Designing a minibinder for translation initiation factor IF-2

The target is translation initiation factor IF-2 from Chloroflexota, or possibly a single domain of it. IF-2 helps bring the initiator tRNA to the bacterial ribosome.

Target sequence: MIDDVKQAARQLTEPEQEEVTLGRATVLQIFPHGRRERIAGVRVTSGLMRRNARMIVSRRGEELFEGAVSSMRHFDDNVREIATNYEGGIVLDGFHDYEEGDIITCYELRAVAAH

Starting binder, a helical miniprotein of 93 residues: SILKEIVYKLKKLYEKLKKKEISKEEVTEEIKKIYEETKKYLSELDEDDDPEYEILKNIAKELSKIINSGNLEEFLTYVRLLYIGFFQFLFSQ

Predicted structure:
Amino acid sequence: MIDDVKQAARQLTEPEQEEVTLGRATVLQIFPHGRRERIAGVRVTSGLMRRNARMIVSRRGEELFEGAVSSMRHFDDNVREIATNYEGGIVLDGFHDYEEGDIITCYELRAVAAH
Amino acid sequence: SILKEIVYKLKKLYEKLKKKEISKEEVTEEIKKIYEETKKYLSELDEDDDPEYEILKNIAKELSKIINSGNLEEFLTYVRLLYIGFFQFLFSQ
Repeated sequence: MIDDVKQAARQLTEPEQEEVTLGRATVLQIFPHGRRERIAGVRVTSGLMRRNARMIVSRRGEELFEGAVSSMRHFDDNVREIATNYEGGIVLDGFHDYEEGDIITCYELRAVAAH
Repeated sequence: SILKEIVYKLKKLYEKLKKKEISKEEVTEEIKKIYEETKKYLSELDEDDDPEYEILKNIAKELSKIINSGNLEEFLTYVRLLYIGFFQFLFSQ
């Protein structure tokens, strides 16, 4: 009884969120970007990569970084998203130690509707 | 600049291949010519004194891989990526 009430109260005061995977891209090239930063040249392999979403960098199945996008480009344009089978350039906020073959997973957090 | 000349040659070759205006054998021969030109420029550059050196070195490496594999889809993908990286390099100067 009391534990059920505490659980319900947490759900009312802490919004439930779920991770929604939007897409994945593979790092194919790495380009200089200023002094210590790098641009990941990627090919989107599934879904889409969205500028305002969050990114996870993985290598050989191990997560290396999770964070925000600093910029996203397609050709010479800044873009909001890059779709499957397109190439793009991604700069992450706080991670630049890319290697060829790294996987970048794009996801967002969405609130679960309370009924 | 030398980098601009190499990238434009690669872009022109890319366009011809996409339009099927050049055979796969001819594309491979043109890639070899651009590769050798790139290597020549690299042998004449000082890594510490030329900000274009790292990009030219990458071009030579990737063209060598494409020549050895014969996979022209890798060439098309690489040229698209190089164009993205080339513009960022120009604006970071």

The site is a set of strands and their adjoining loops. Target Q29, F31, I39, R73, E87 and the glycines G41, G88 and G89 lie on the strands, while H74, F75, D76 and E100 lie in loops. The binder approaches with helices 3 and 4.

Every structure here is a model, and every verdict on binding is computed rather than measured. Each variant is compared with the baseline, the best design up to that point. Changes always refer to the binder.

G85L/F87Y, both in helix 4, is predicted to be neutral. Glycine 85 only grazes target F31, whereas leucine reaches target Q29, F31 and G41. Tyrosine 87, meanwhile, loosens the contact that phenylalanine makes with target D76. The effects may cancel, or both may be small. The starting design remains the baseline.

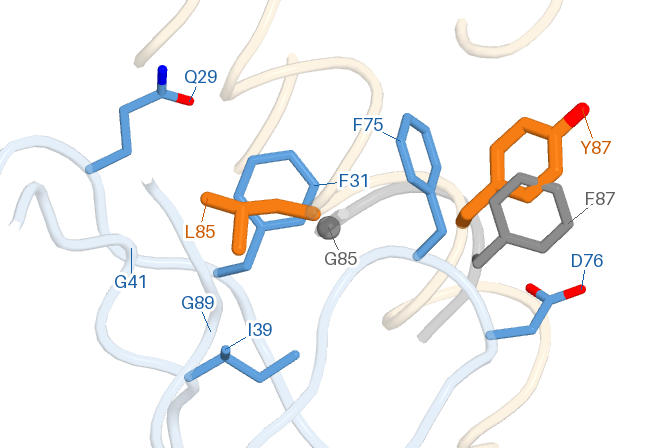
G85L/F87Y near target Q29, F31, G41 and D76, with old side chains gray, new ones orange and target residues blue. Dashes in these pictures mark polar contacts in a single prediction; the description keeps to bonds found in a majority of the models.

Y78L/L81V gives a large predicted loss. In the baseline, Y78 rests against target Q29, and L81, one turn along helix 4, nestles among target L28, Q29, F31, G41 and E87. The variant cannot be placed reliably on the target. Shrinking both side chains probably leaves this patch underfilled, and neither change is kept.

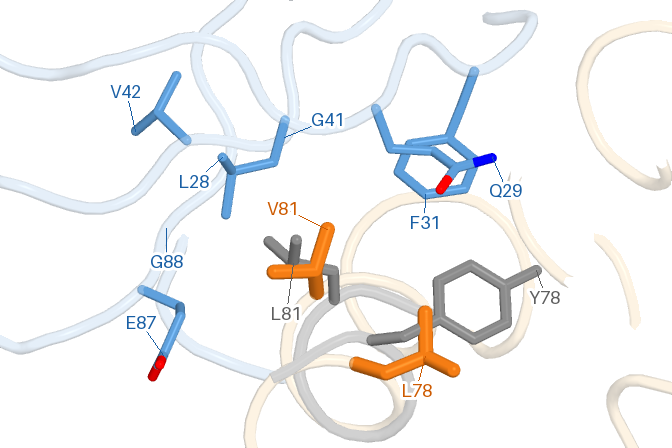
L81V and Y78L with target L28, Q29, F31, G41 and E87.

With F87L alone, predicted affinity increases. Leucine touches target D76 just as phenylalanine does. Elsewhere, binder P51 meets target P32 and binder Y83 loses touch with target F75. The smaller side chain may let the helix settle differently, but the contacts offer no clear explanation. F87L enters the baseline.

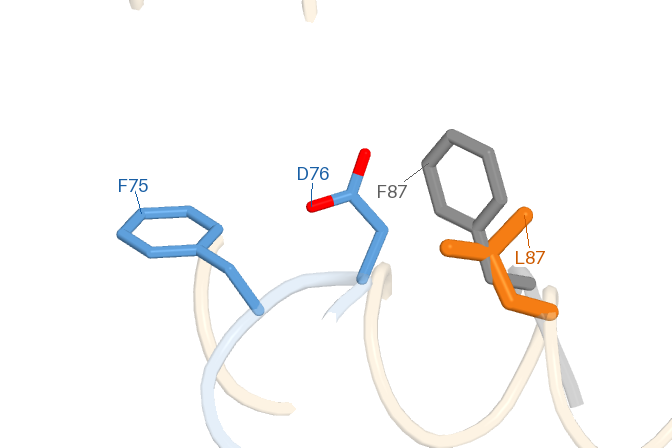
F87L beside target F75 and D76.

K65P/L81M is predicted to destabilize the complex severely, and no dependable binding arrangement emerges. K65 makes only a glancing contact with target E100, but proline in its place could disrupt helix 3. Methionine replaces the branched leucine over target G41 and V42 with a longer, more flexible chain. Either could be responsible, and both are dropped.

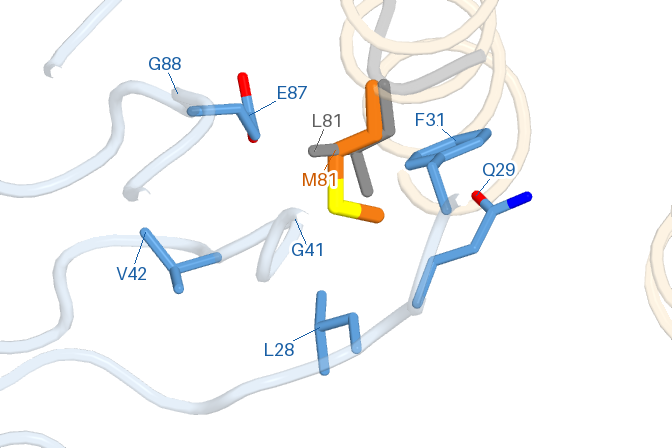
L81M among target L28, Q29, F31, G41, V42 and E87.

For E62D/L82D, the predicted effect is strongly negative. Binder E62 hydrogen bonds to target Q29, and binder L82 lies against target F31. The variant's position is too uncertain to read new contacts from, but aspartate 82 would put a charge against an aromatic ring, where shedding water is likely to be costly. The baseline stands.

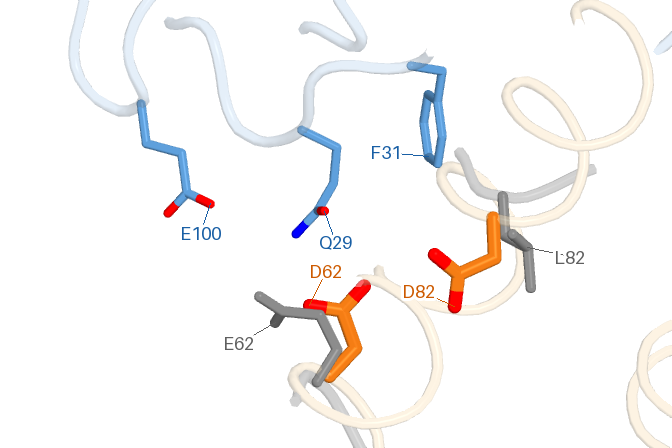
E62D/L82D laid onto the earlier design's pose, with target Q29, F31 and E100.

R80T, in helix 4, is predicted to be deleterious. Arginine lies along target F75 and E87 and forms a salt bridge with the latter, though it also sits near the positive target R43. Threonine still touches F75 and E87 but is uncharged. Its short, partly polar side chain seems to offer too little in exchange for the salt bridge, so arginine stays.

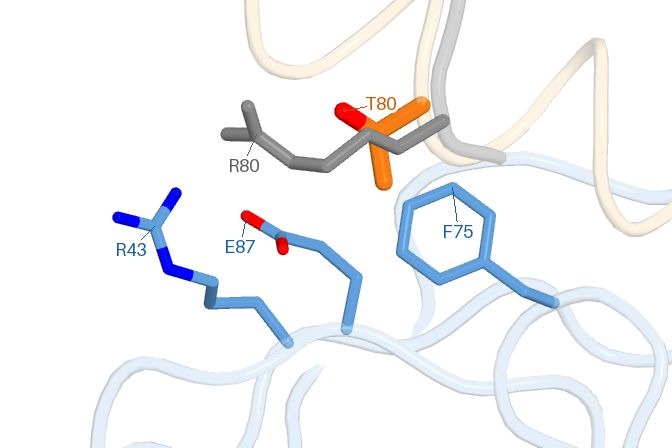
R80T with target R43, F75 and E87.

Predicted affinity decreases with E62I/I84V. Isoleucine 62 removes a negative charge near target E100, but it cannot hydrogen bond to target Q29 and merely leans against it. Valine 84 keeps target H74 and F75 within reach while losing target G88. The missing hydrogen bond is a plausible cause, though the two changes cannot be separated. Neither is retained.

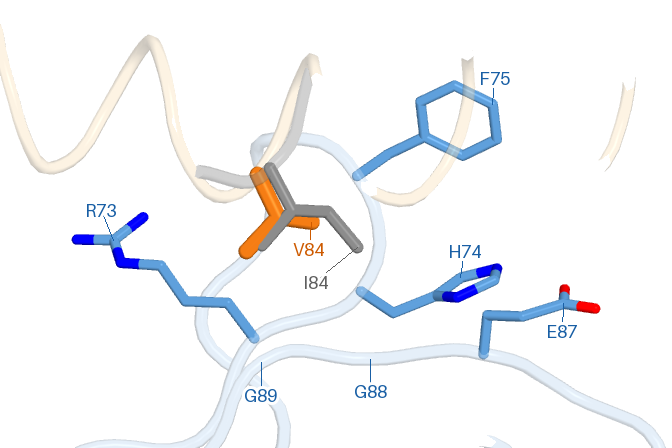
I84V with target H74, F75 and G88.

I55F/E62N, both in helix 3, brings a predicted gain. Isoleucine 55 touches target P32, and phenylalanine extends that contact to target F31. Asparagine 62 preserves the hydrogen bond to target Q29 without placing a like charge beside target E100. Binder N58 and L81 also close in on target F31. Better coverage of the ring and less repulsion may both help, and the pair joins the baseline.

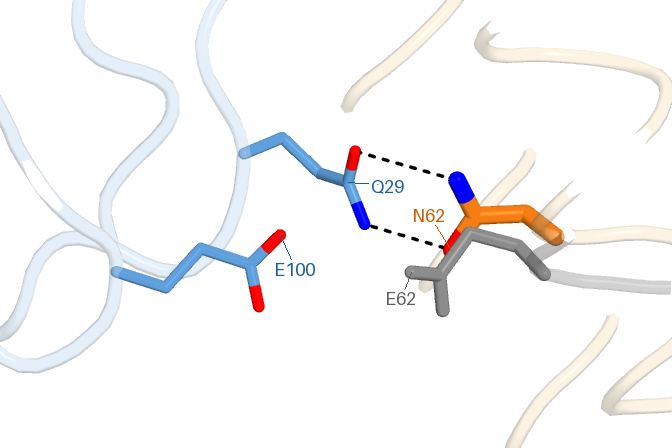
E62N with target Q29 and E100.

I84S/Q88I is predicted to stabilize the complex. Serine 84 gives up much of isoleucine's contact along target R73, H74 and E87, but hydrogen bonds to the backbone of target F75. Position 88 makes the opposite trade: glutamine's hydrogen bonds to target S71 and the G89 backbone disappear, while isoleucine keeps touching target I39, R73 and G89 and adds V91. Binder Y14 and Y83 now meet target F75 too.

A small polar group seems to suit the exposed backbone, and a nonpolar one the neighboring hydrophobic patch, although their separate contributions are unknown. Both changes carry forward.

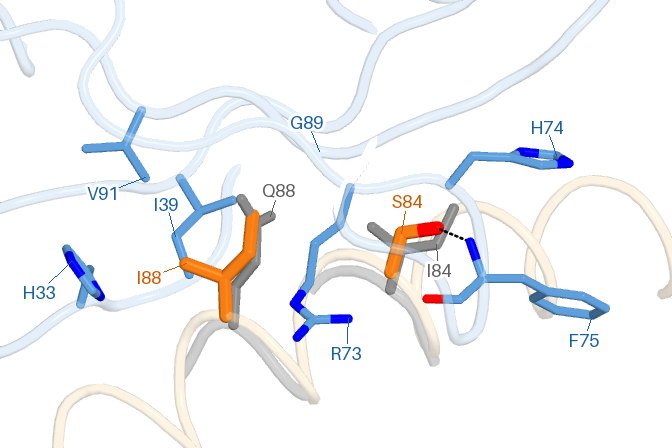
Q88I and I84S with target I39, R73, F75, G89 and V91.

R80W/F91H produces a large predicted loss. Tryptophan 80 trades the salt bridge with target E87 for a hydrogen bond to its backbone and adds contact with target H74. Histidine 91 hydrogen bonds to target R73, which phenylalanine only brushes. The new contacts do not explain the drop, though binder Y83 loses its hydrogen bond to target D76, perhaps because the bulky tryptophan disturbs that loop. The variant is set aside.

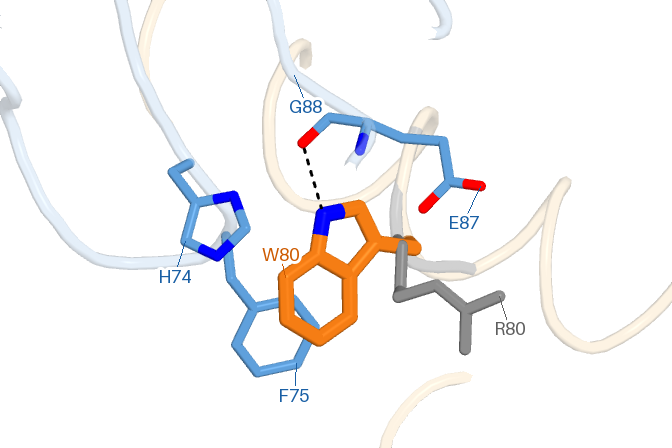
R80W with target H74, F75, E87 and G88.

E47D is predicted to be neutral. This position lies in a binder loop, and neither acid makes lasting contact with the target. Binder P51 picks up a contact with target P32, to no apparent benefit, and the baseline keeps its glutamate.

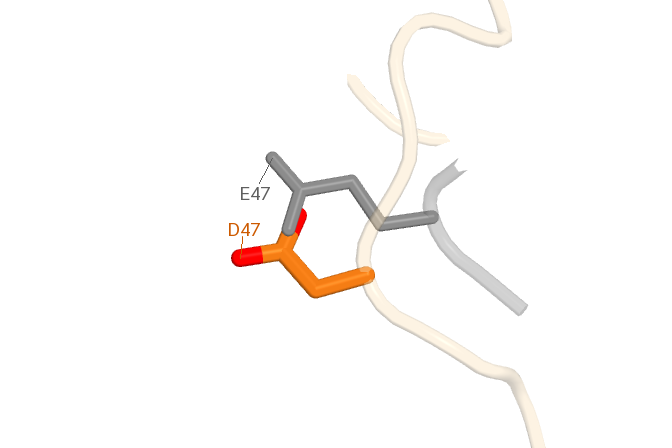
E47D, with no target residue close enough to be drawn.

F89M leaves predicted affinity about where it is. Both side chains sit toward the end of helix 4 and only skim target P32, H33 and I39. A flexible nonpolar chain can apparently stand in for the ring here, but with nothing gained, phenylalanine stays.

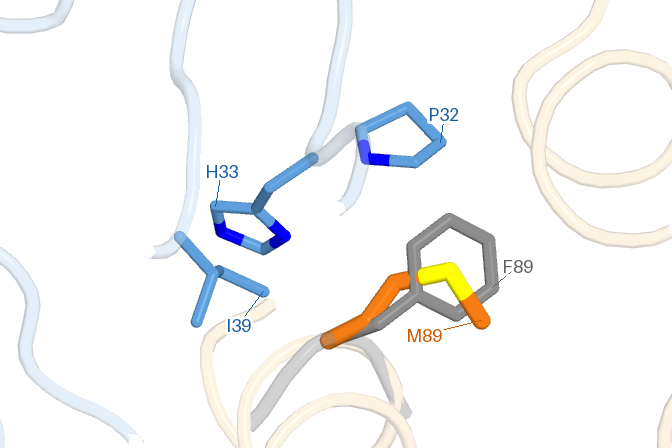
F89M near target P32, H33 and I39.

The predicted effect of L87Y is negligible. Tyrosine touches target F75 as well as D76, but binder Y14 loses contact with target F75 and binder Y83 loses its hydrogen bond to target D76. The larger ring may simply be exchanging one set of interactions for another. Leucine remains.

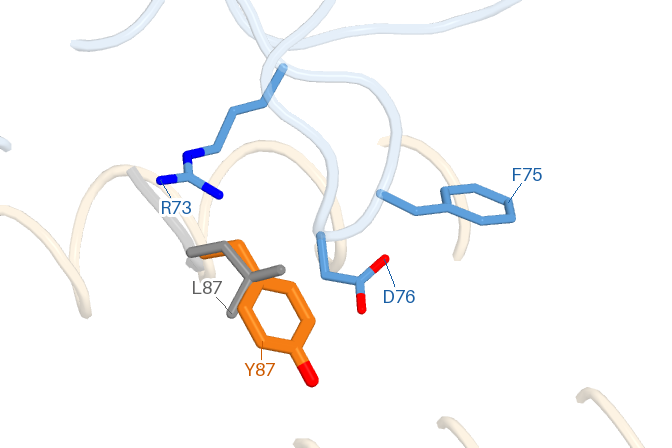
L87Y beside target R73, F75 and D76.

N62Y/F89A results in a predicted loss. Tyrosine 62 lies against target Q29 and hydrogen bonds to target E100, giving up asparagine's bond to Q29. As with isoleucine at this position, losing that bond accompanies a poorer prediction. Alanine 89 keeps only faint target contacts and removes bulk that may support the binder itself, so the cause is unsettled. The baseline is unchanged.

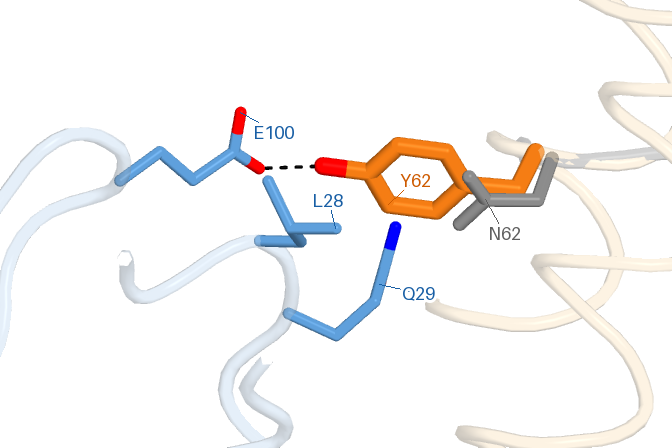
N62Y with target L28, Q29 and E100.

Y14F/S84Q is predicted to be strongly deleterious. Without its hydroxyl, residue 14 in helix 1 no longer holds contact with target F75. Glutamine 84 retains the hydrogen bond to the F75 backbone and adds contact with target H74 and F75, but binder Y83 comes away from F75. The longer side chain may displace the loop from its aromatic partners, or the hydroxyl may matter in its own right. Both changes are discarded.

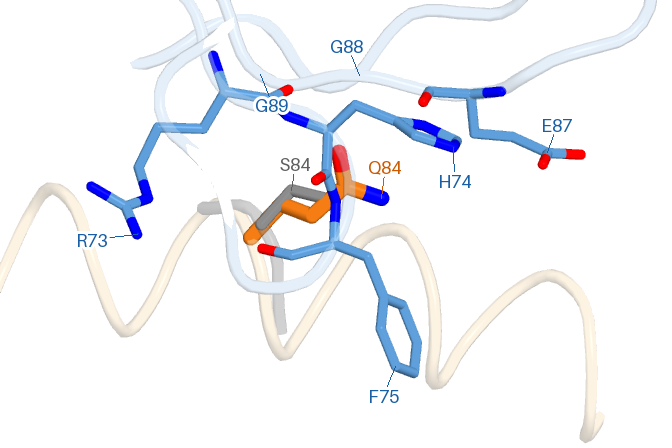
S84Q with target H74, F75 and G88.

With I88V/F91E, predicted affinity falls. Valine 88 still touches target I39, R73 and G89 but no longer reaches V91. Glutamate 91 replaces a light contact with target R73 by a hydrogen bond to target S71. An exposed hydrogen bond competes with water and may not repay the lost nonpolar contact. Neither change is adopted.

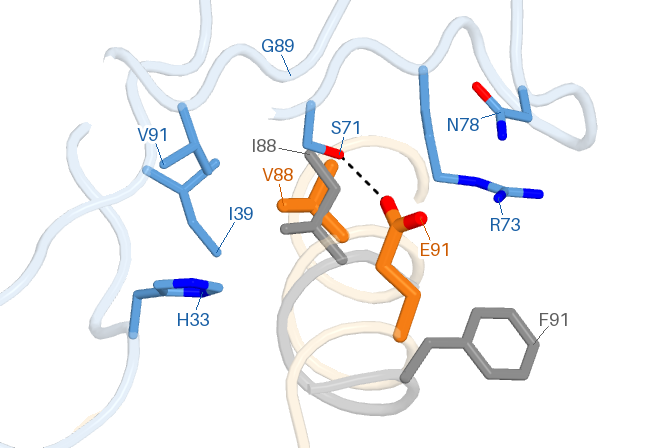
I88V/F91E with target I39, S71, R73, G89 and V91.

P51V/R80I is predicted to be beneficial. Proline 51 has no steady partner in the baseline, whereas valine extends the reach of helix 3 to target P32 and G34. Isoleucine 80 forfeits the salt bridge but stays against target F75 and E87, and binder Y83 gains contact with target D76. The salt bridge is therefore dispensable in this combination. Isoleucine may cover target F75 better than threonine does, or valine 51 may supply the gain. Both enter the baseline.

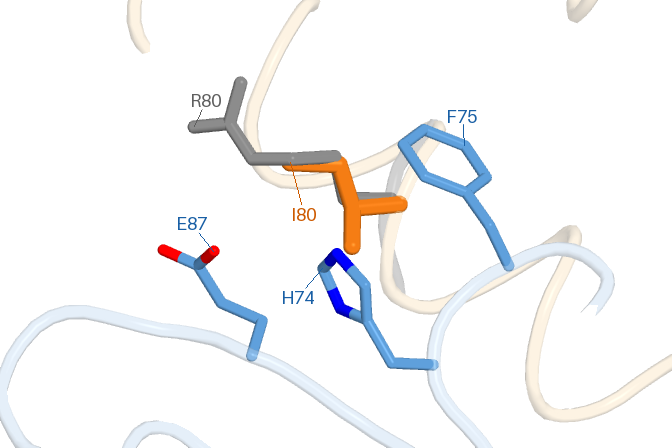
R80I with target H74, F75 and E87.

F89I is predicted to destabilize the complex, even though isoleucine presses more firmly on target H33 and I39 than phenylalanine does. The contacts do not account for this. Since methionine is tolerated, one possibility is that a side chain branching close to the backbone fits poorly in this part of the helix. Phenylalanine is retained.

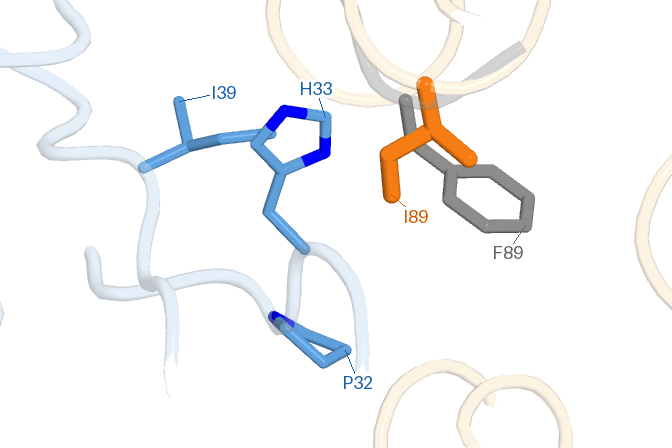
F89I near target P32, H33 and I39.

V51I makes no appreciable difference to predicted affinity. Both residues touch target P32 and G34, so the extra carbon seems to find nothing new. Valine stays.

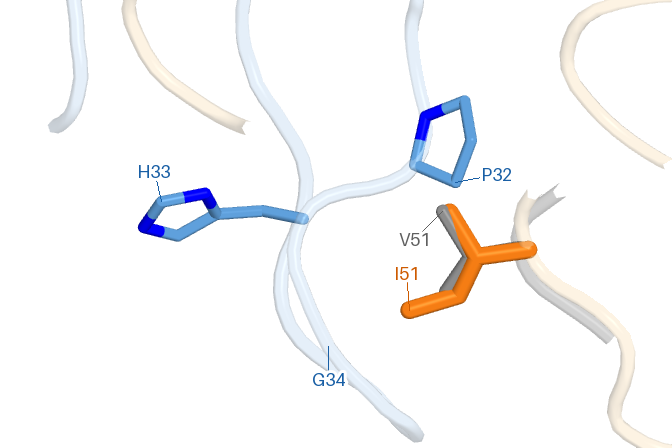
V51I with target P32, H33 and G34.

The best design overall carries P51V/I55F/E62N/R80I/I84S/F87L/Q88I. It shows a large predicted gain over the start, and its interface is modelled with confidence.

Final binder: SILKEIVYKLKKLYEKLKKKEISKEEVTEEIKKIYEETKKYLSELDEDDDVEYEFLKNIAKNLSKIINSGNLEEFLTYVILLYSGFLIFLFSQ

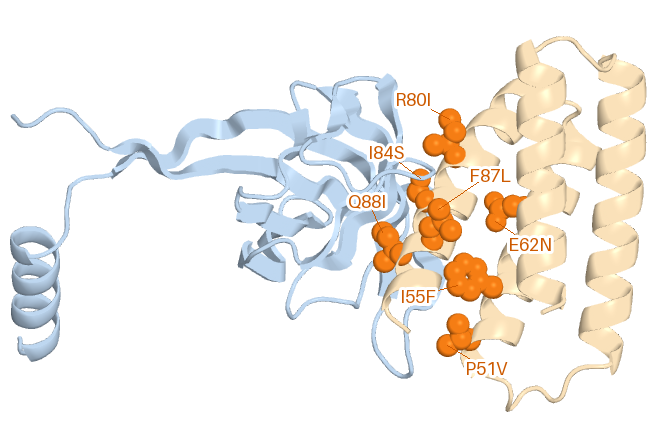
The final complex, with the target pale blue, the binder pale orange and side chains that differ from the start as orange spheres.

The predictions favor a binder that lays well-fitted nonpolar side chains across the target's strands. On helix 4, L81 sits over target L28, F31, G41 and V42, flanked by binder Y78 and L82, while binder I88 covers target I39 and G89. On helix 3, F55 and a valine or isoleucine at 51 continue that cover over target F31 and P32. Around target F75, the favored arrangement combines binder Y14, I80 and Y83, with leucine or tyrosine at binder position 87 beside target D76.

Polar groups are favored where they have a specific partner. Binder N58 and N62 hydrogen bond to target Q29, the small S84 bonds to the backbone of target F75, and Y83 bonds to target D76. Binder K61 and E54 form salt bridges with target E100 and R38, though neither is varied here. Much of this evidence comes from paired changes, so it supports combinations more firmly than single residues.

The predictions argue against threonine at binder position 80 and isoleucine at 89. With less certainty, they also disfavor replacing L81, putting a charge against target F31, placing proline within helix 3, giving up the hydrogen bond from position 62 to target Q29, shortening I88, and using tryptophan at 80 or glutamine at 84. On this surface, an added contact or hydrogen bond is no assurance of a predicted gain, especially when its neighbors lose theirs.